# Computational notebook: a minibinder against an ASCH domain-containing protein

The most distinctive residue at this site is an arginine, the middle one of three in a row on the target's surface. The target is an ASCH domain-containing protein from Sphingomonadales, and the binder is a 92-residue minibinder built from four helices. Structures and binding outcomes alike are computed by a structure prediction model that scores the interface; none is measured.

Target sequence: MKEGLLLANNDVLISIEPRFYDSIVSGEKTVELRRRAPRIAPGSRIWLYCKSPVATISAVCELRDSETLPVSDLWRRHGKQLAITKSEFDVYLQNRREATALLLNEVQTLENPVGLAQARSMRLNFQPPQFFMRLHNGCKLTTHLEHAIS

Starting binder sequence: NELQELIDILLDMLESGQFDDDEYNAIIRLIMNLLRQMKKLGQPFSRRIYRFLYMYFYNYNGGEPENYEFNDDAIDEFLEFFEDEFLDYLFQ

That central arginine is Arg35, flanked by Arg34 and Arg36, with Arg39 and Arg96 close by. Facing this positive patch, helix 4 of the binder carries Asp84, modelled in salt bridges with Arg36 and Arg96, and Asp88, modelled in one with Arg35. Elsewhere, binder Asp21 hydrogen-bonds with target Tyr49 and Ser52, and several binder residues meet the target loop from Gln127 to Phe132. Each variant below is compared with the reference, the best design so far.

## 1. F19Y

The substitution is F19Y, in a binder loop. Versus the reference, the F19Y variant is probably the weaker binder, so the reference stays. Phe19 hydrogen-bonds to target Arg120 through its backbone. Tyrosine keeps the ring and adds a polar hydroxyl, but the model does not settle on a reliable placement for this variant, so the contacts cannot explain the result.

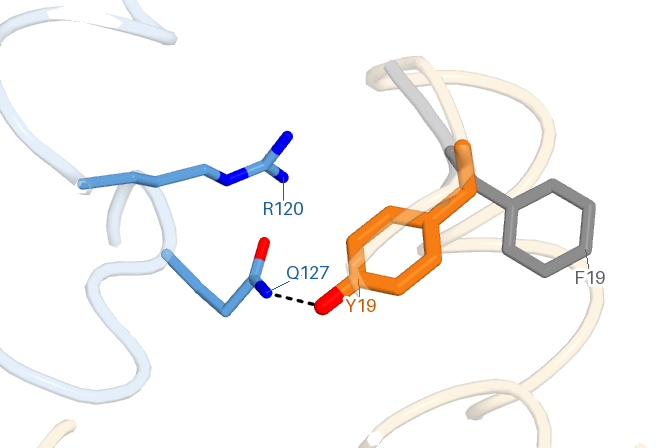
Close-up of F19Y with target residues Arg120 and Gln127; the old side chain is gray, the new one orange and the target's residues blue. The close-ups each come from a single predicted structure, whose polar contacts are dashed; some don't hold up in repeat predictions, and the text doesn't count them.

## 2. F86L

The substitution is F86L, on helix 4. Built from the same reference, the variant is predicted to be the weaker binder toward the target, and it is set aside. Phe86 only grazes target Gln130, and leucine replaces its aromatic ring with a smaller aliphatic group. Again the modelled pose is too uncertain to read, and so slight a contact gives no clear reason for the loss.

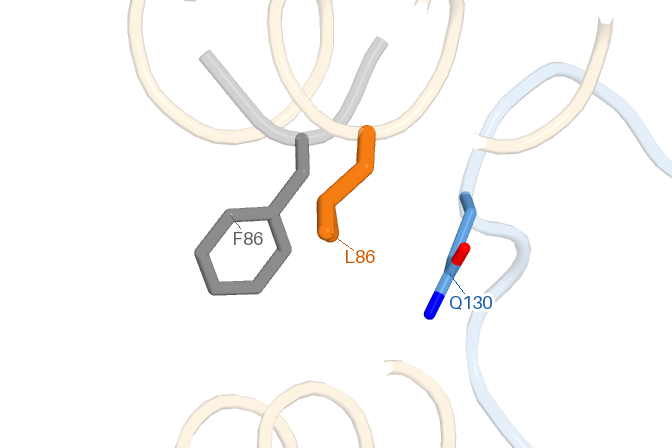
Close-up of F86L with target residue Gln130.

## 3. E85S

The substitution is E85S, on helix 4. The predicted grip of this variant on the target tightens by a large margin, and E85S becomes part of the reference. Glu85 lies against target Phe131; Ser85 touches Phe131 and Gln130 only lightly. Nearby, Asp84 gains a salt bridge with Arg35, Asp88 gains a hydrogen bond to the backbone of Arg35, and binder Phe91 now rests on target Val91, while Asp88 loses its packing against Tyr92. A likely reason is that a charged side chain suits the greasy face of Phe131 poorly, and a small, neutral serine removes that mismatch.

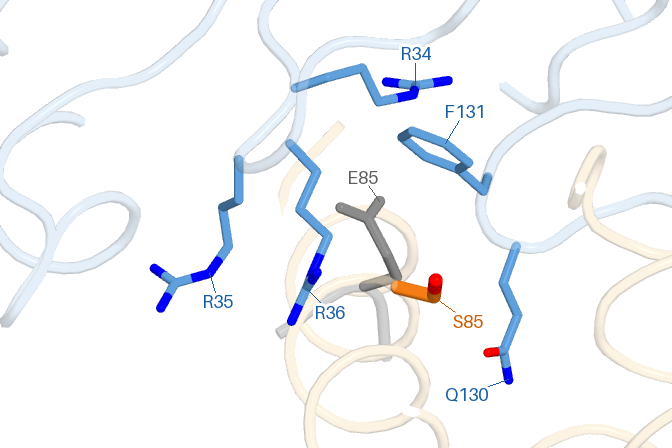
Close-up of E85S with target residues Arg34, Arg35, Arg36, Gln130 and Phe131.

## 4. Q92N

The substitution is Q92N, in the loop at the binder's C-terminal end. According to the structural model, it increases binding to the target, and it is carried forward. Gln92 packs against target Glu32 and Tyr92. Asn92 keeps the contact with Glu32, hydrogen-bonds with Tyr92, and forms a backbone-to-backbone hydrogen bond with Glu17. A salt bridge between binder Glu80 and Arg36 disappears. The shorter amide probably suits this polar corner better, with its new hydrogen bonds outweighing the lost salt bridge.

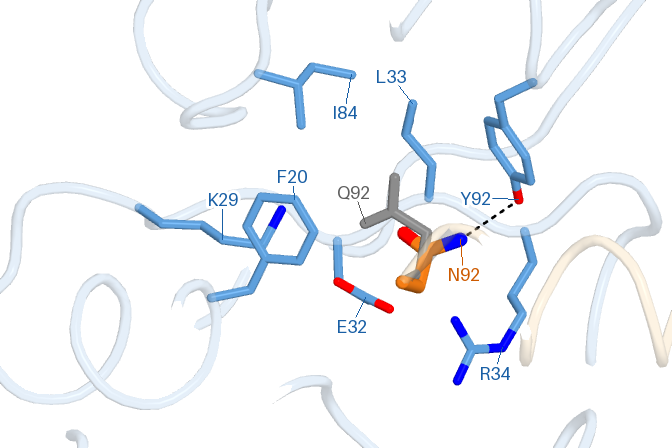
Close-up of Q92N with target residues Phe20, Lys29, Glu32, Leu33, Arg34, Ile84 and Tyr92.

## 5. F19L and Y60A

Two substitutions come together: F19L in the loop and Y60A on helix 3. Versus the reference, the double variant is probably an equally good binder, and the reference stays. Leu19 keeps the backbone hydrogen bond to Arg120. Tyr60 hydrogen-bonds to the backbone of target Asn125 and packs against Asn125 and Met133; Ala60 gives these up and sits against Phe131 instead. Asp21 also loses its packing against Pro128. The contacts do not show why these losses cost nothing overall, and the pair cannot be separated.

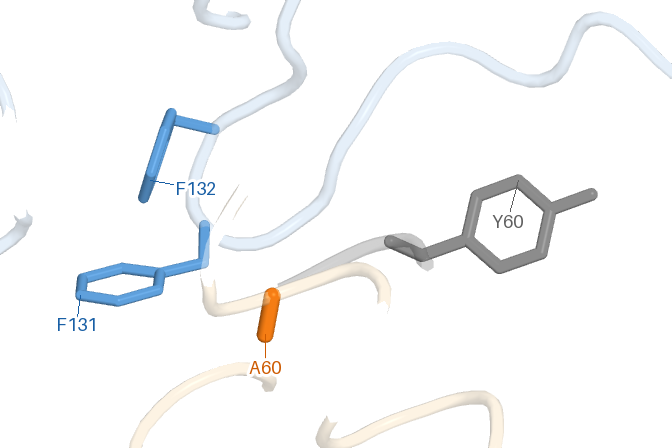
Close-up of Y60A with target residues Phe131 and Phe132, the old binder laid onto the new pose.

## 6. F86L

F86L returns, now on the improved reference. Toward the target, this variant is predicted to be neither stronger nor weaker, and it is not carried forward. Phe86 and Leu86 both make only a glancing contact with Gln130, which fits the flat result. The same substitution looks harmful in the starting design; the contacts do not explain that difference.

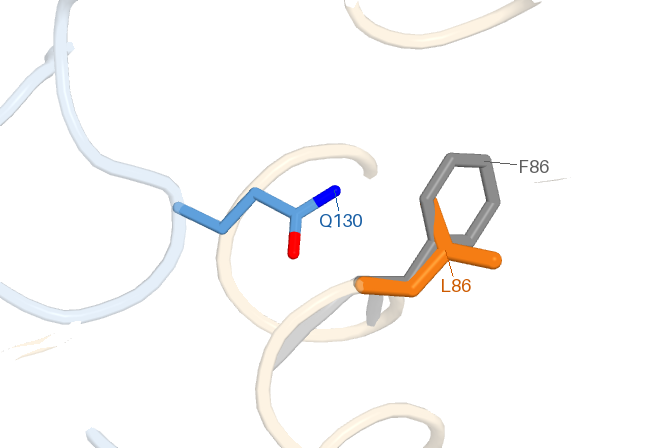
Close-up of F86L with target residue Gln130.

## 7. Q18E

The substitution is Q18E, in the loop just before Phe19. The grip of this variant on the target is predicted neither to tighten nor to loosen, and the reference stays. Neither Gln18 nor Glu18 holds a steady contact with the target. The added negative charge therefore probably has little to act on here.

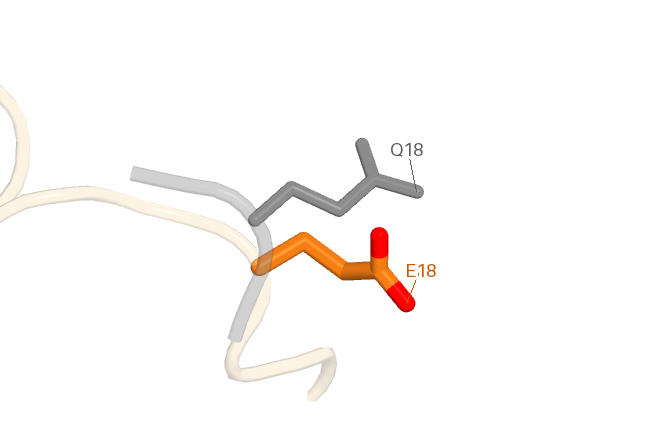
Close-up of Q18E, with no target residue close enough to be drawn.

## 8. Y89F

The substitution is Y89F, on helix 4. According to the structural model, it leaves binding to the target unaffected, and the reference stays. Tyr89 packs against target Ser15, Lys51 and Gln130, and its backbone hydrogen-bonds to Lys51. Phe89 retains all of this. The shared aromatic ring probably does the work, with the hydroxyl contributing little.

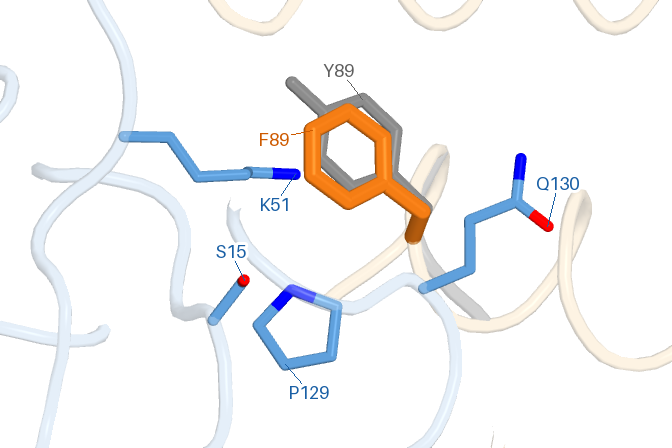
Close-up of Y89F with target residues Ser15, Lys51, Pro129 and Gln130.

## 9. Y58K and F86H

Two substitutions come together: Y58K on helix 3 and F86H on helix 4. Versus the reference, the double variant is probably an equally good binder, and it is not kept. Tyr58 brushes target His136, a contact that Lys58 does not hold. His86 turns a light touch on Gln130 into a hydrogen bond. That new bond brings no visible net gain, and the pairing hides whether one change offsets the other.

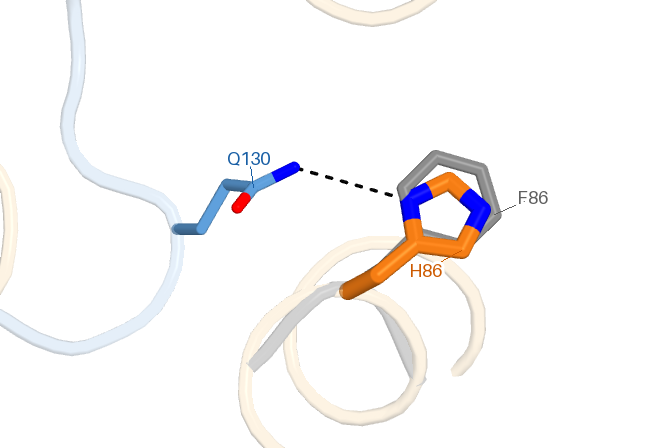
Close-up of F86H with target residue Gln130.

## 10. D21S

The substitution is D21S, on helix 2. Toward the target, this variant is predicted to be the weaker binder, so the reference stays. Asp21 hydrogen-bonds with Tyr49 and Ser52, including the backbone of Ser52, and packs against Tyr49, Lys51, Ser52 and Pro128. Ser21 keeps only the hydrogen bond with Tyr49 and the packing against Pro128. Ser85 gains a hydrogen bond with Gln130 and packing against Phe131, apparently not enough to compensate. Serine is probably too small, and lacks the charge, to replace aspartate here.

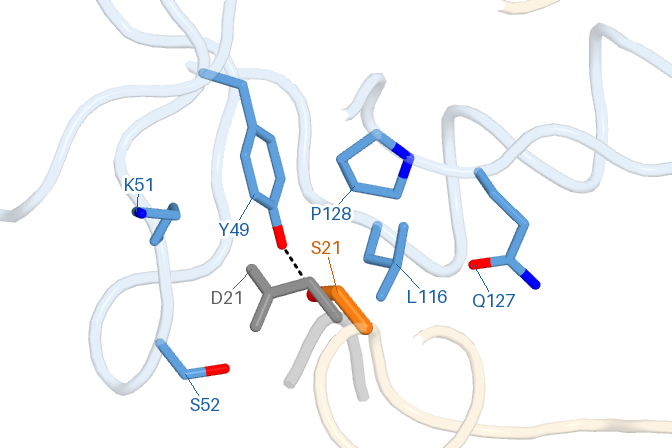
Close-up of D21S with target residues Tyr49, Lys51, Ser52, Leu116, Gln127 and Pro128.

## 11. N25H and N59E

Two substitutions come together: N25H on helix 2 and N59E on helix 3. The predicted grip of the double variant on the target neither tightens nor loosens, and the reference stays. His25 keeps Asn25's hydrogen bond and packing with Gln130 and adds a hydrogen bond to the backbone of Pro128. Residue 59 hydrogen-bonds to Arg123 through its backbone either way. Ser85 and Phe86 also gain contacts around Gln130 and Phe131. Why these additions bring no predicted benefit is not evident from the contacts.

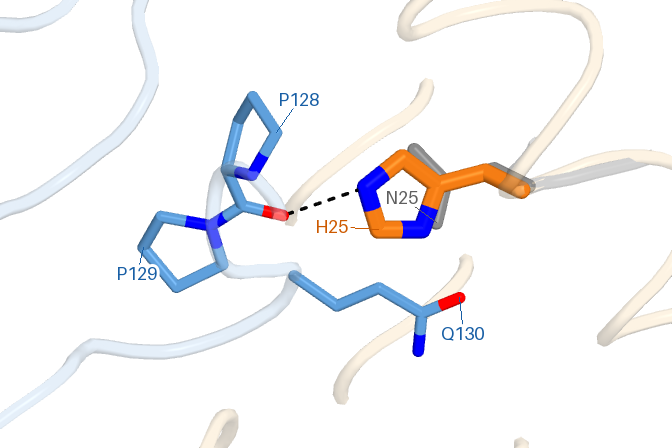
Close-up of N25H with target residues Pro128, Pro129 and Gln130.

## 12. E80K and D88N

Two substitutions come together on helix 4: E80K and D88N. According to the structural model, the pair decreases binding to the target, and the reference stays. Residue 80 makes only slight contact with Arg36 before and after. Asp88 packs against Arg34 and Arg35, and hydrogen-bonds with Tyr92 and the backbone of Arg35. Asn88 keeps Tyr92 and Arg34 but gives up Arg35, bonding instead to the backbone of Gln130. Asp84 also loses its packing against Arg35, and Asn92 its packing against Glu32. Both substitutions remove negative charge facing the arginines, a plausible shared reason, though neither can be blamed alone.

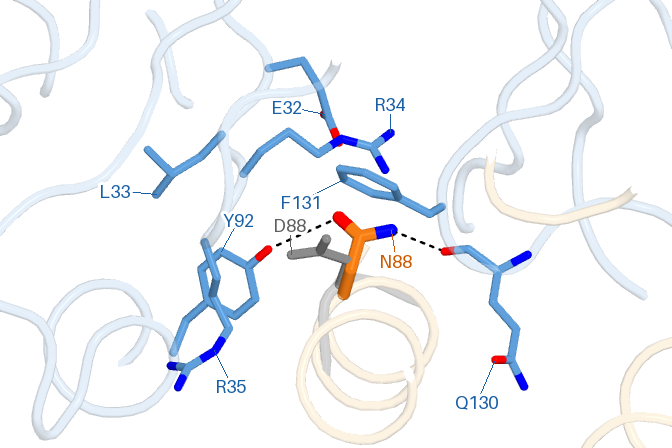
Close-up of D88N with target residues Glu32, Leu33, Arg34, Arg35, Tyr92, Gln130 and Phe131.

## 13. Y58W and Y60E

Two substitutions come together on helix 3: Y58W and Y60E. Versus the reference, the double variant is probably the stronger binder, and both changes are carried forward. Trp58 holds no steady contact with the target. Tyr60's contacts with Asn125 and Met133 give way to Glu60 packing against Pro129 and Gln130 and hydrogen-bonding to the backbones of Gln130 and Phe131. Gln18 now packs against Arg120 and Tyr24 against Gln130, while Asn25 loses its packing there. The contacts point toward Glu60, whose polar group can engage exposed backbone, but no variant isolates it from Trp58.

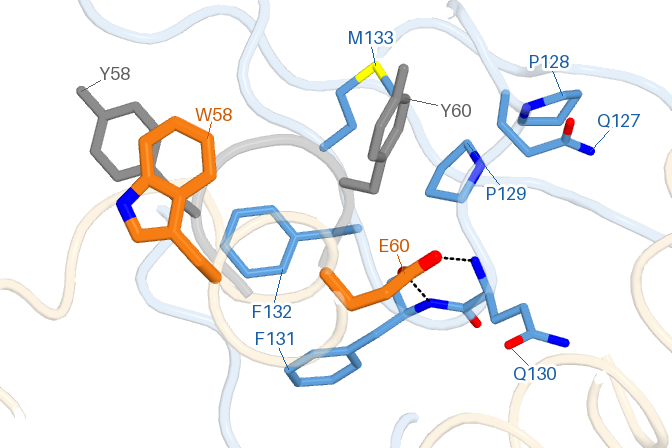
Close-up of Y60E and Y58W with target residues Gln127, Pro128, Pro129, Gln130, Phe131, Phe132 and Met133.

## 14. D21E and Y56K

Two substitutions come together: D21E on helix 2 and Y56K on helix 3. Toward the target, the double variant is predicted to be the weaker binder, and the reference stays. Glu21 keeps the hydrogen bonds with Tyr49 and Ser52 but loses packing against Ser52 and Pro128. Lys56 keeps Tyr56's hydrogen bond with Gln130. Tyr24 loses its packing against Gln130, and Glu64 its salt bridge with Arg39. The longer acid may fit less well than aspartate, but the effect of lysine cannot be separated.

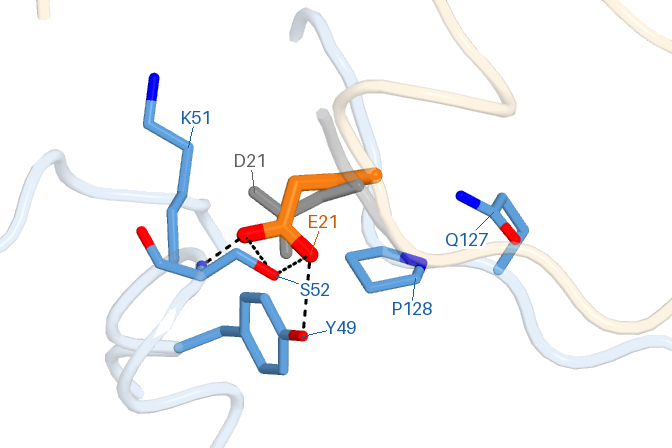
Close-up of D21E with target residues Tyr49, Lys51, Ser52, Gln127 and Pro128.

## 15. L87I

The substitution is L87I, on helix 4. The grip of this variant on the target is predicted neither to tighten nor to loosen, and the reference stays. Leu87 packs against Arg35; Ile87 does the same and also reaches Tyr92, while Asp21 loses its packing against Pro128. The two side chains are similar in size and greasiness, which probably explains the flat result.

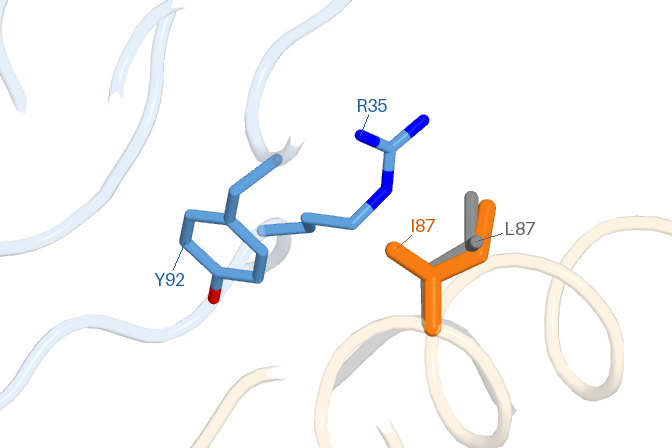
Close-up of L87I with target residues Arg35 and Tyr92.

## 16. N61P

The substitution is N61P, in the loop after helix 3. According to the structural model, it decreases binding to the target, and the reference stays. Residue 61 only skims Phe131 and Phe132 in both designs. The changes lie elsewhere: Asn25 and Phe86 gain contacts with Gln130, but Gln18 loses Arg120, Tyr24 loses Gln130, and Glu64 loses its salt bridge with Arg39. Proline's rigidity may disturb the loop that carries Glu64.

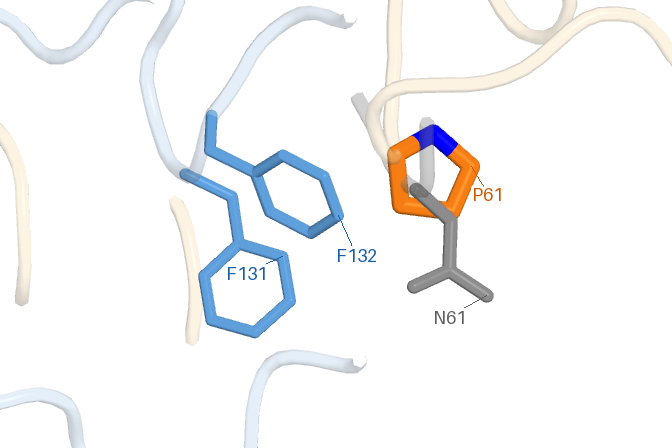
Close-up of N61P with target residues Phe131 and Phe132.

## The best design

The best design is the reference left standing, with four substitutions relative to the start: Y58W, Y60E, E85S and Q92N. It is predicted to bind far better than the starting design.

Final binder sequence: NELQELIDILLDMLESGQFDDDEYNAIIRLIMNLLRQMKKLGQPFSRRIYRFLYMYFWNENGGEPENYEFNDDAIDEFLEFFEDSFLDYLFN

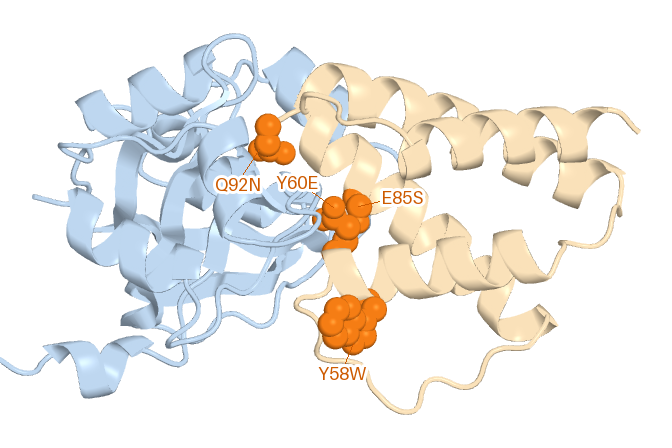
The whole final complex, target pale blue and binder pale orange, with the side chains that differ from the start as orange spheres.

## What this target wants from a binder

The predictions favor acidic side chains facing the arginine patch. In the final model, Asp84 forms salt bridges with Arg35, Arg36 and Arg96, and Glu64 with Arg39 and Arg134. Asp84 is never varied, so its importance is inferred from contacts alone. Asp88 also looks worth keeping, although its only replacement comes alongside E80K.

Position 21 favors aspartate: serine is predicted to be weaker, and so is glutamate, though glutamate is tested only together with Y56K. Position 92 favors asparagine over glutamine. Around Phe131, charge needs careful placement: serine is strongly favored over glutamate at position 85, while glutamate at position 60 appears useful for reaching the loop's backbone, with the doubt that it arrives with Y58W.

Other positions look more forgiving. Phenylalanine serves as well as tyrosine at 89, and isoleucine as well as leucine at 87. Position 86 gives little leverage in the improved design. At position 19, tyrosine is best avoided, while leucine appears tolerated in its one paired test. The predictions also advise against proline at position 61, and against trading away negative charge opposite the arginines.